# Tuning a minibinder against UDP-N-acetylglucosamine acyltransferase

The target was bacterial acyl-[acyl-carrier-protein]--UDP-N-acetylglucosamine O-acyltransferase.

Target sequence: MTTHQTSIISNNATIGGNVSIGQFTTIYDNVIIGDNVTIEGYCEIGVSNNLSEGLPLYIGNNSHIRSHSIFYEGSKFEEGLVTGHRVTVREKTAAEKICR

Starting binder: GDWDYYRVRTEDYVYLMGFKYVSDDYDLVEISIYKRGDYSKLVSLSESTVERILLEILGLFGFYDLEILDLRNKNNEVYVEVIAYR

Structure prediction before any mutation:
């Protein structure tokens, strides 16, 4: 895992291999990150509130979250999520590719 | 193939989305929007509401702006075609 000294990463988060975390990004407690994930700087990943109902934020393999984004806990993204900058993702959001 | 398809579920809506690469600057995107929960309720969304909610959803796919080409409100479905800019 590659980080910057200004990154804050919870010991309770589950983080896979080959993960890059940018400067001033916070990874909160109830977060599951897969393998080969890039999270750019100035992000808030897994912000807690009551609307999540305790469900984790899941970010699947090979995802790339661009800078200045806020993800609340309680959402699930399968592999290959590639976002724009300054995205806000509320609780109970799921995105999945439909094959065929 | 020309089209990639996704299902996005939020608290309020389900989006069935098809993305067609047109150029490095934009995709053509078709979206069907359905209300979650009690499906007996009619759903009719104004163009400004559609633009706002789709901008949030398209951000998940790396787009920052859109242009609505077609919008059709039907019973429990809103169908939208957009140009999505990255």
């Amino acid at each position: 895992m590659t980080t910057h000294q200004t990154s804050i990463i919870s010991n309770n988060a589950t983080i896979g291999g080959n993960v890059s975390i940018g400067q001033f990004t916070t990874i909160y407690d109830n977060v599951i990150i897969g393998d080969n994930v890039t999270i750019e700087g100035y992000c808030e990943i897994g912000v807690s509130n009551n609307l999540s109902e305790g469900l984790p934020l899941y970010i699947g393999n090979n995802s790339h979250i661009r800078s200045h984004s806020i993800f609340y806990e309680g959402s699930k993204f399968e592999e290959g999520l590639v976002t724009g900058h300054r995205v806000t993702v509320r609780e109970k959001t799921a995105a999945e590719k439909i094959c065929r | 193939g020309d089209w990639d398809y996704y299902r996005v579920r939020t608290e309020d809506y389900v989006y069935l989305m098809g993305f067609k690469y047109v150029s490095d600057d934009y995709d053509l995107v078709e979206i069907s929007i359905y209300k979650r929960g009690d499906y007996s309720k009619l759903v009719s969304l104004s163009e400004s509401t559609v633009e706002r909610i789709l901008l949030e959803i398209l951000g998940l796919f790396g787009f920052y702006d859109l242009e609505i080409l077609d919008l059709r409100n039907k019973n429990n479905e809103v169908y939208v075609e957009v140009i999505a800019y990255r």

All structures and binding effects here were computed, not observed experimentally.

## R9Q

Arg9, on the binder's first strand, made a backbone hydrogen bond to target Ala94 and a salt bridge to Glu96. R9Q seemed inconsequential for predicted binding, so the starting design remained the template. Gln9 kept the backbone bond but lost the bridge, perhaps offset by a new one between binder Glu11 and target Lys92.

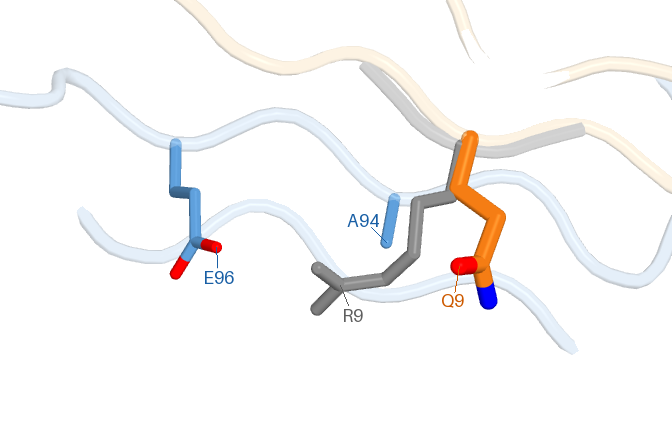
R9Q beside target Ala94 and Glu96, with the old side chain gray, the new one orange and target residues blue. The close-ups each come from a single predicted structure, whose polar contacts are dashed; a bond that most other predictions lack is treated as absent in the text.

## I57T and R72E

Neither Ile57, in the binder's helix, nor Arg72, on its fourth strand, touched the target consistently. In this model, the pair of swaps left the binder worse at binding and was dropped. The variant could not be placed reliably. Its fold may have suffered, but contacts could not explain the loss or assign it to either swap.

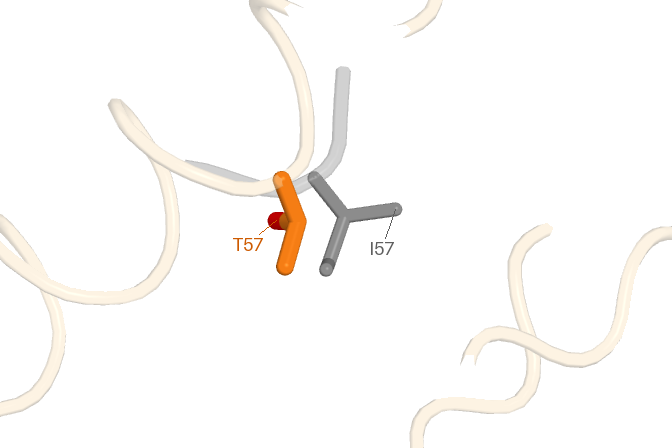
I57T, with no target residue near enough to draw.

## L60A

Leu60, also in the binder's helix, rested against target Phe77. The predicted consequence of L60A was a large loss, and leucine stayed. No convincing complex emerged, probably because alanine was too small to provide the same hydrophobic packing.

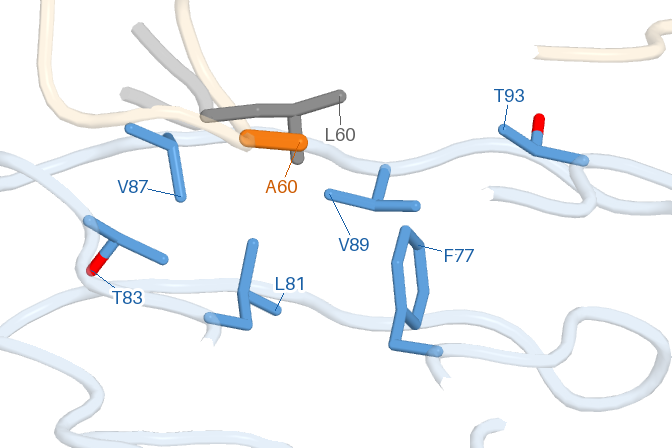
L60A amid target Phe77, Leu81, Val87 and Val89.

## L16I

Leu16, on the binder's second strand, grazed target Ile98. L16I brought no real change in computed binding and was not kept. Ile16 packed against Ile98, but exchanging one hydrophobic isomer for another apparently added little.

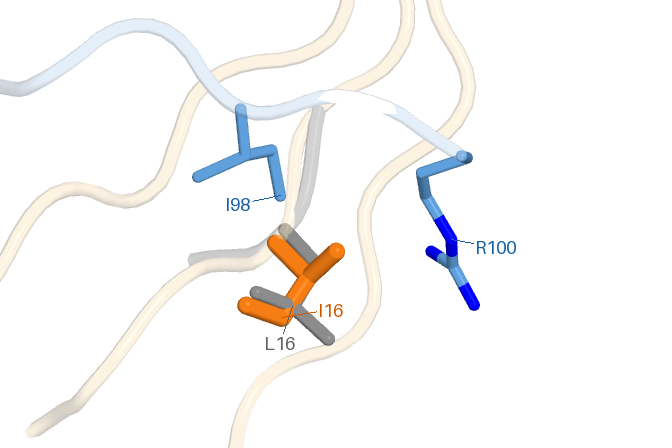
L16I near target Ile98 and Arg100.

## Y6W

Tyr6, on the binder's first strand, lay against target Glu96 and Lys97. After Y6W, the binder showed a large gain in predicted affinity, and this variant became the template. Trp6 kept both contacts and also reached Gly80, Leu81 and Ala95. Its broader indole ring likely buried more surface by spanning the target's strand and the neighboring loop.

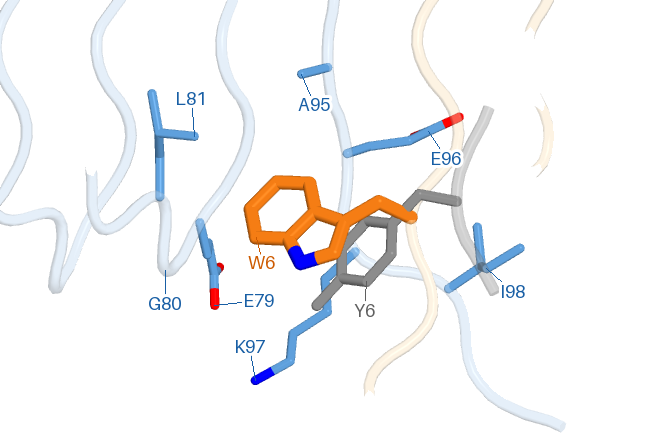
Y6W with target Gly80, Leu81, Ala95, Glu96 and Lys97.

## E11L

Glu11, in a binder loop, packed against target Lys92 and formed a salt bridge with it. Modelling found that E11L neither helped nor hurt binding, so the template stood. Leu11 preserved the packing without the charge, suggesting that this bridge was worth little.

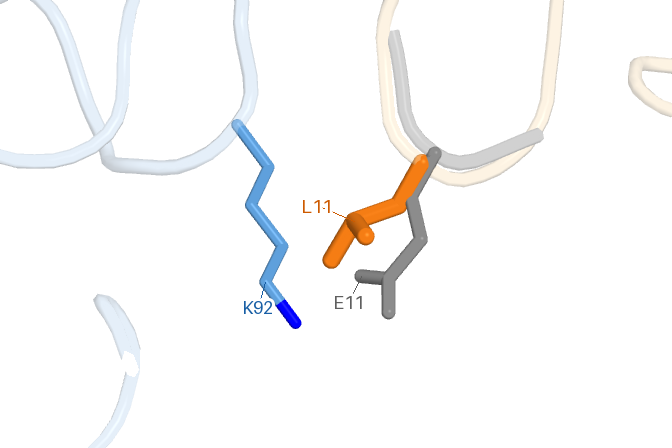
E11L beside target Lys92.

## D4S and W6Y

On the binder's first strand, Asp4 formed a salt bridge with target Lys97, while Trp6 covered the patch from Gly80 and Leu81 across to Lys97. Together, D4S and W6Y seemed highly unfavorable to predicted binding and were discarded. Ser4 had no lasting contact, and Tyr6 held only Lys97. The smaller ring was the likelier culprit, though this variant alone could not separate the swaps.

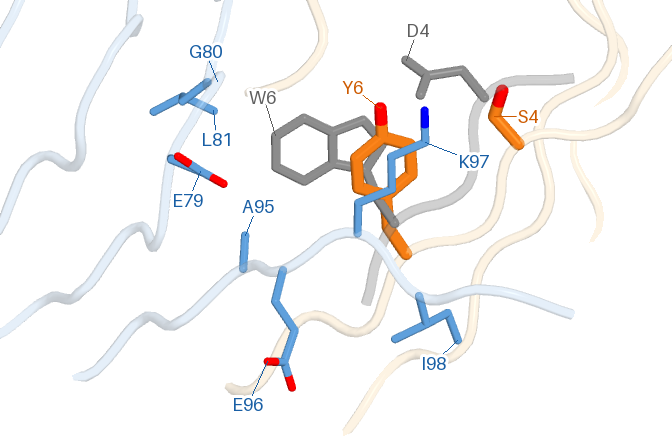
D4S and W6Y with target Gly80, Leu81 and Ala95 through Lys97.

## E56D

Glu56, in the binder's helix, made a salt bridge to target Arg90. In the model, E56D left the binder no better or worse, and it was set aside. The shorter Asp56 no longer reached the target steadily, so this bridge also looked dispensable.

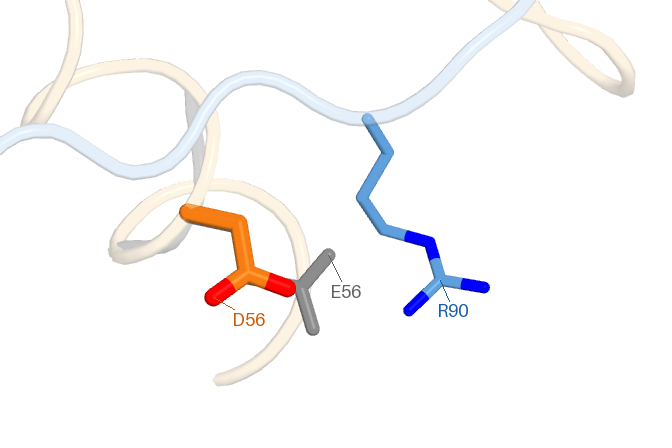
E56D near target Arg90.

## L16E

In the current template, binder Leu16 had no persistent target contact. The computed result of L16E was a gain in binding, and the swap joined Trp6 in the template. Glu16 formed a salt bridge with target Arg100. Since isoleucine had made no difference here, the benefit probably came from giving that arginine a complementary charge.

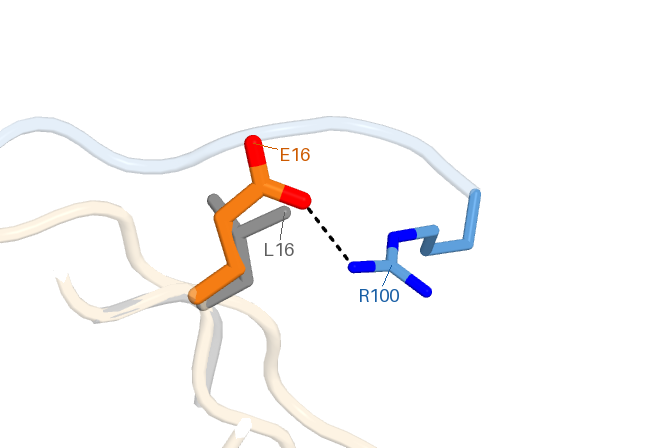
L16E beside target Arg100.

## W6Y

Binder Trp6 still packed against target Gly80, Leu81 and Ala95 through Lys97. W6Y, this time alone, gave a far worse predicted binder, so tryptophan stayed. Tyr6 retained only Lys97. Binder Glu16 and Glu56 lost their salt bridges too, and binder Tyr64 lost a hydrogen bond to the backbone of target His85. The indole may therefore have steadied the wider interface.

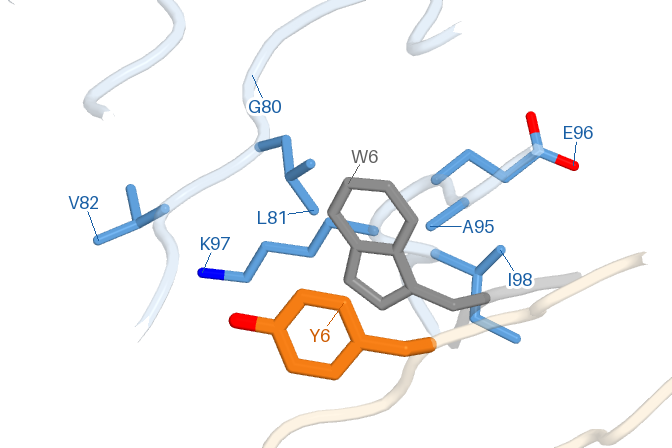
W6Y with target Gly80, Leu81 and Ala95 through Lys97.

## D4E

Binder Asp4 now only brushed target Lys97. After D4E, predicted affinity was on a par with the template, which was retained. The longer Glu4 made a salt bridge with Lys97, but exposed ion pairs compete with water, which may explain the lack of benefit.

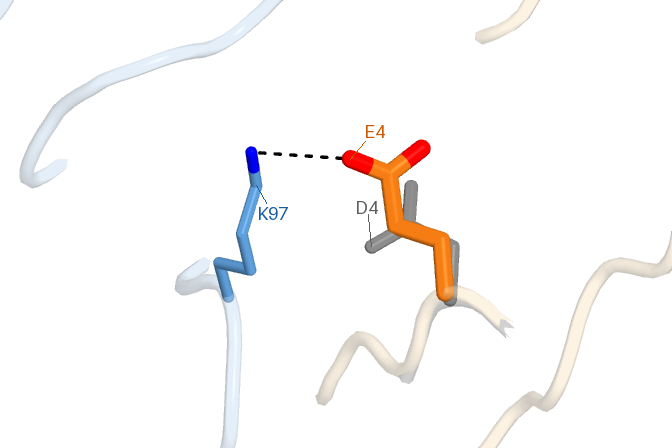
D4E beside target Lys97.

## G59A

Gly59, in the binder's helix, made slight contact with target Val87. G59A neither helped nor hurt modelled binding and was not adopted. Ala59 skimmed target Gly84 and Val87, so there seemed to be room for a methyl group but little for it to grip.

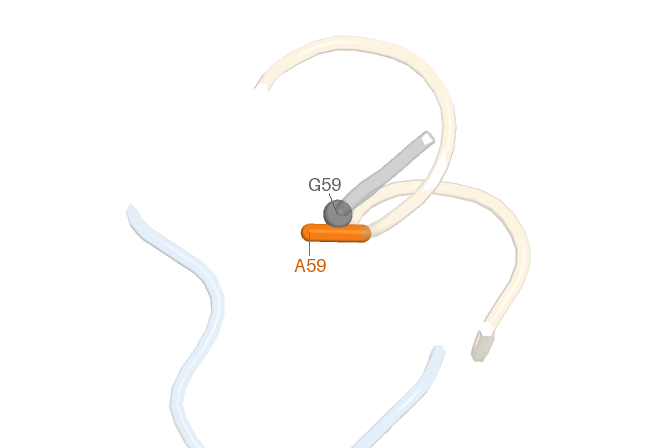
G59A, with no target residue within drawing range.

## T10N and E11K

Thr10, on the binder's first strand, grazed target Lys92 and Thr93, and binder Glu11 bridged to Lys92. T10N with E11K seemed inconsequential for computed binding, and neither was carried forward. Asn10 kept the same light contacts, while Lys11 merely brushed Lys92. Tolerance of a reversed charge again suggested that this bridge mattered little.

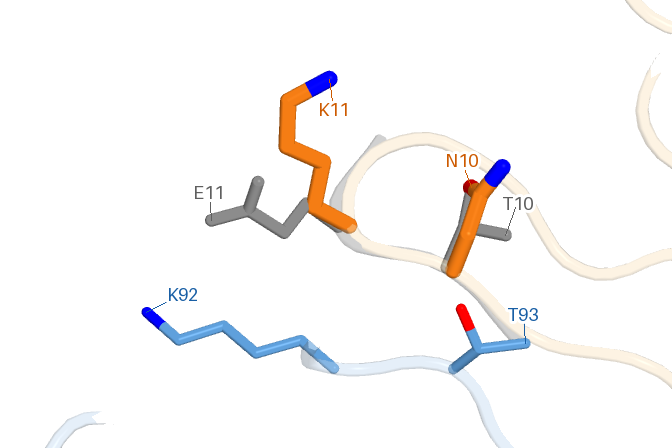
T10N and E11K near target Lys92 and Thr93.

## N75G

Asn75, in a binder loop, had no regular contact with the target. In this model, N75G appeared to leave binding where it was, and the template stood. Gly75 made no steady contact either, as expected for a position outside the interface.

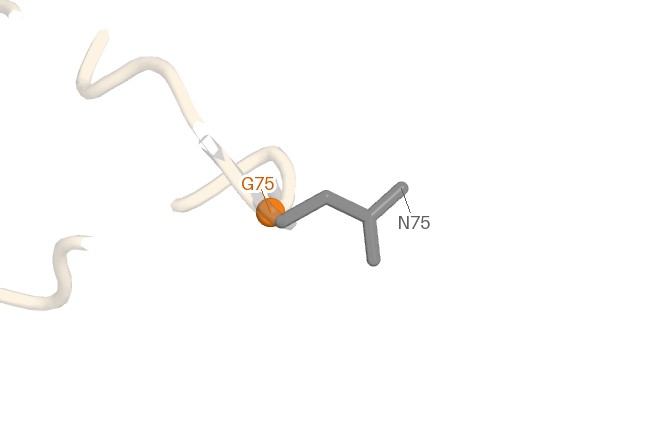
N75G, with no target residue close enough to show.

## T10M and S32D

Binder Thr10 lightly touched target Lys92 and Thr93, while Ser32, on the binder's third strand, had no stable contact. The predicted consequence of T10M with S32D was a gain, and both entered the template.

Met10 packed against Thr93, and Asp32 just reached target Arg100. Binder Arg36 and Leu60 gained hydrogen bonds to the backbones of target Lys92 and Gly84, respectively, although Leu60 left Phe77 and the bridges to Lys92 and Arg90 lapsed. Methionine's longer nonpolar chain or the extra acid near Arg100 could have helped, but neither was tested alone.

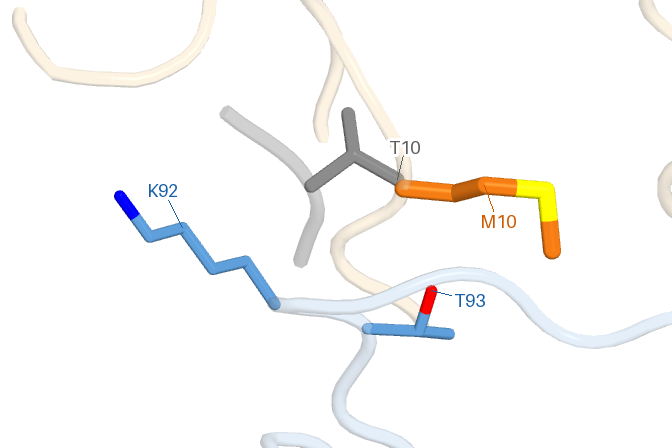
T10M beside target Lys92 and Thr93.

## R9Q

In this template, binder Arg9 held only its backbone hydrogen bond to target Ala94. R9Q made no appreciable change in predicted binding, so arginine stayed. Gln9 kept that bond, which suggested that the main chain did the work here.

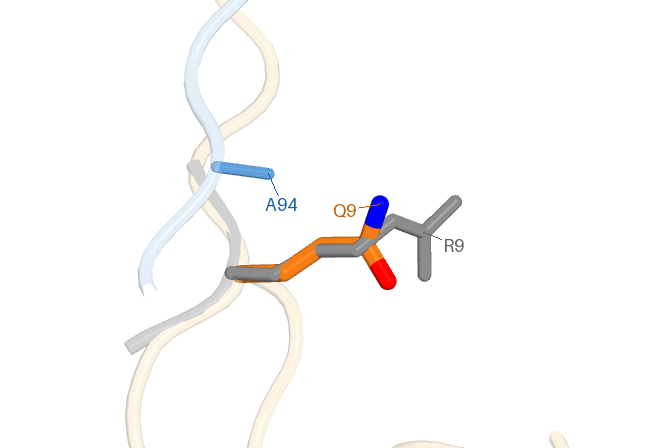
R9Q near target Ala94.

## R7H and F61S

Arg7, on the binder's first strand, made a backbone hydrogen bond and a salt bridge to target Glu96 and packed on Ile98. Phe61, in the binder's helix, leaned on target Leu81. After R7H and F61S, predicted affinity fell far below the template's, and both were rejected.

His7 kept the backbone bond and packing but lost the bridge, and Ser61 only skimmed target Val82 through Gly84. Binder Trp6 also lost Leu81, and Glu16 lost Arg100. A hydrophobic cluster around Leu81 may have come apart, though either swap could have been responsible.

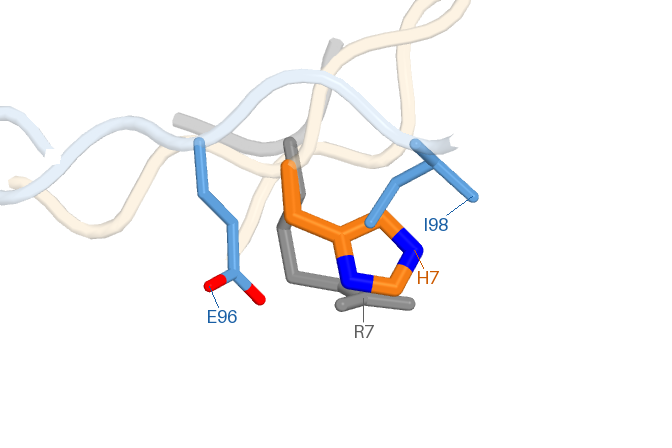
R7H beside target Glu96 and Ile98.

## W6M

Binder Trp6 again spanned target Gly80, Leu81 and Ala95 through Lys97. W6M hurt modelled binding and was not kept. Met6 only grazed target Leu81 and Glu96 through Ile98, while binder Phe61 lost Leu81 and Glu16 lost Arg100. A flexible hydrophobic chain apparently could not replace the broad, rigid ring.

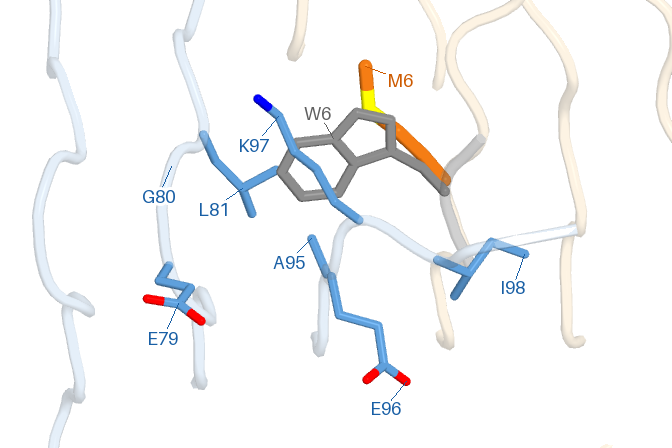
W6M with target Leu81, Glu96, Lys97 and Ile98.

## What this target wants from a binder

The best design carried Y6W, T10M, L16E and S32D. It was predicted to bind far better than the starting design, with a confidently modelled interface.

Final binder: GDWDYWRVRMEDYVYEMGFKYVSDDYDLVEIDIYKRGDYSKLVSLSESTVERILLEILGLFGFYDLEILDLRNKNNEVYVEVIAYR

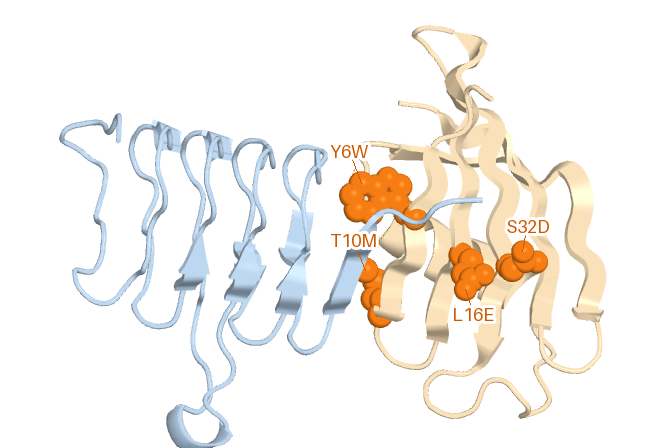
The final complex, with the target pale blue, the binder pale orange and side chains that differ from the start as orange spheres.

The predictions favor a binder strand running along the target's Ala94 to Ile98, held by backbone hydrogen bonds from binder Tyr5, Arg7 and Arg9. The clearest side-chain preference was tryptophan at binder position 6, covering target Gly80, Leu81 and Ala95 through Lys97. Both tyrosine and methionine fell short there.

They also favor an acid at binder position 16, facing target Arg100, and a substantial hydrophobic residue such as leucine at position 60. Binder Met10 against target Thr93, with Asp32 near Arg100, was supported only as a pair. Likewise, binder Arg7 against target Glu96 and Phe61 against Leu81 looked worth preserving, though they were only changed together.

The modelled losses argue against shrinking binder positions 6 or 60, or combining I57T with R72E. Salt bridges from binder positions 4, 9, 11 and 56 came and went with little predicted effect, so they deserve less attention than strand pairing, packing around target Leu81 and the charge opposite Arg100.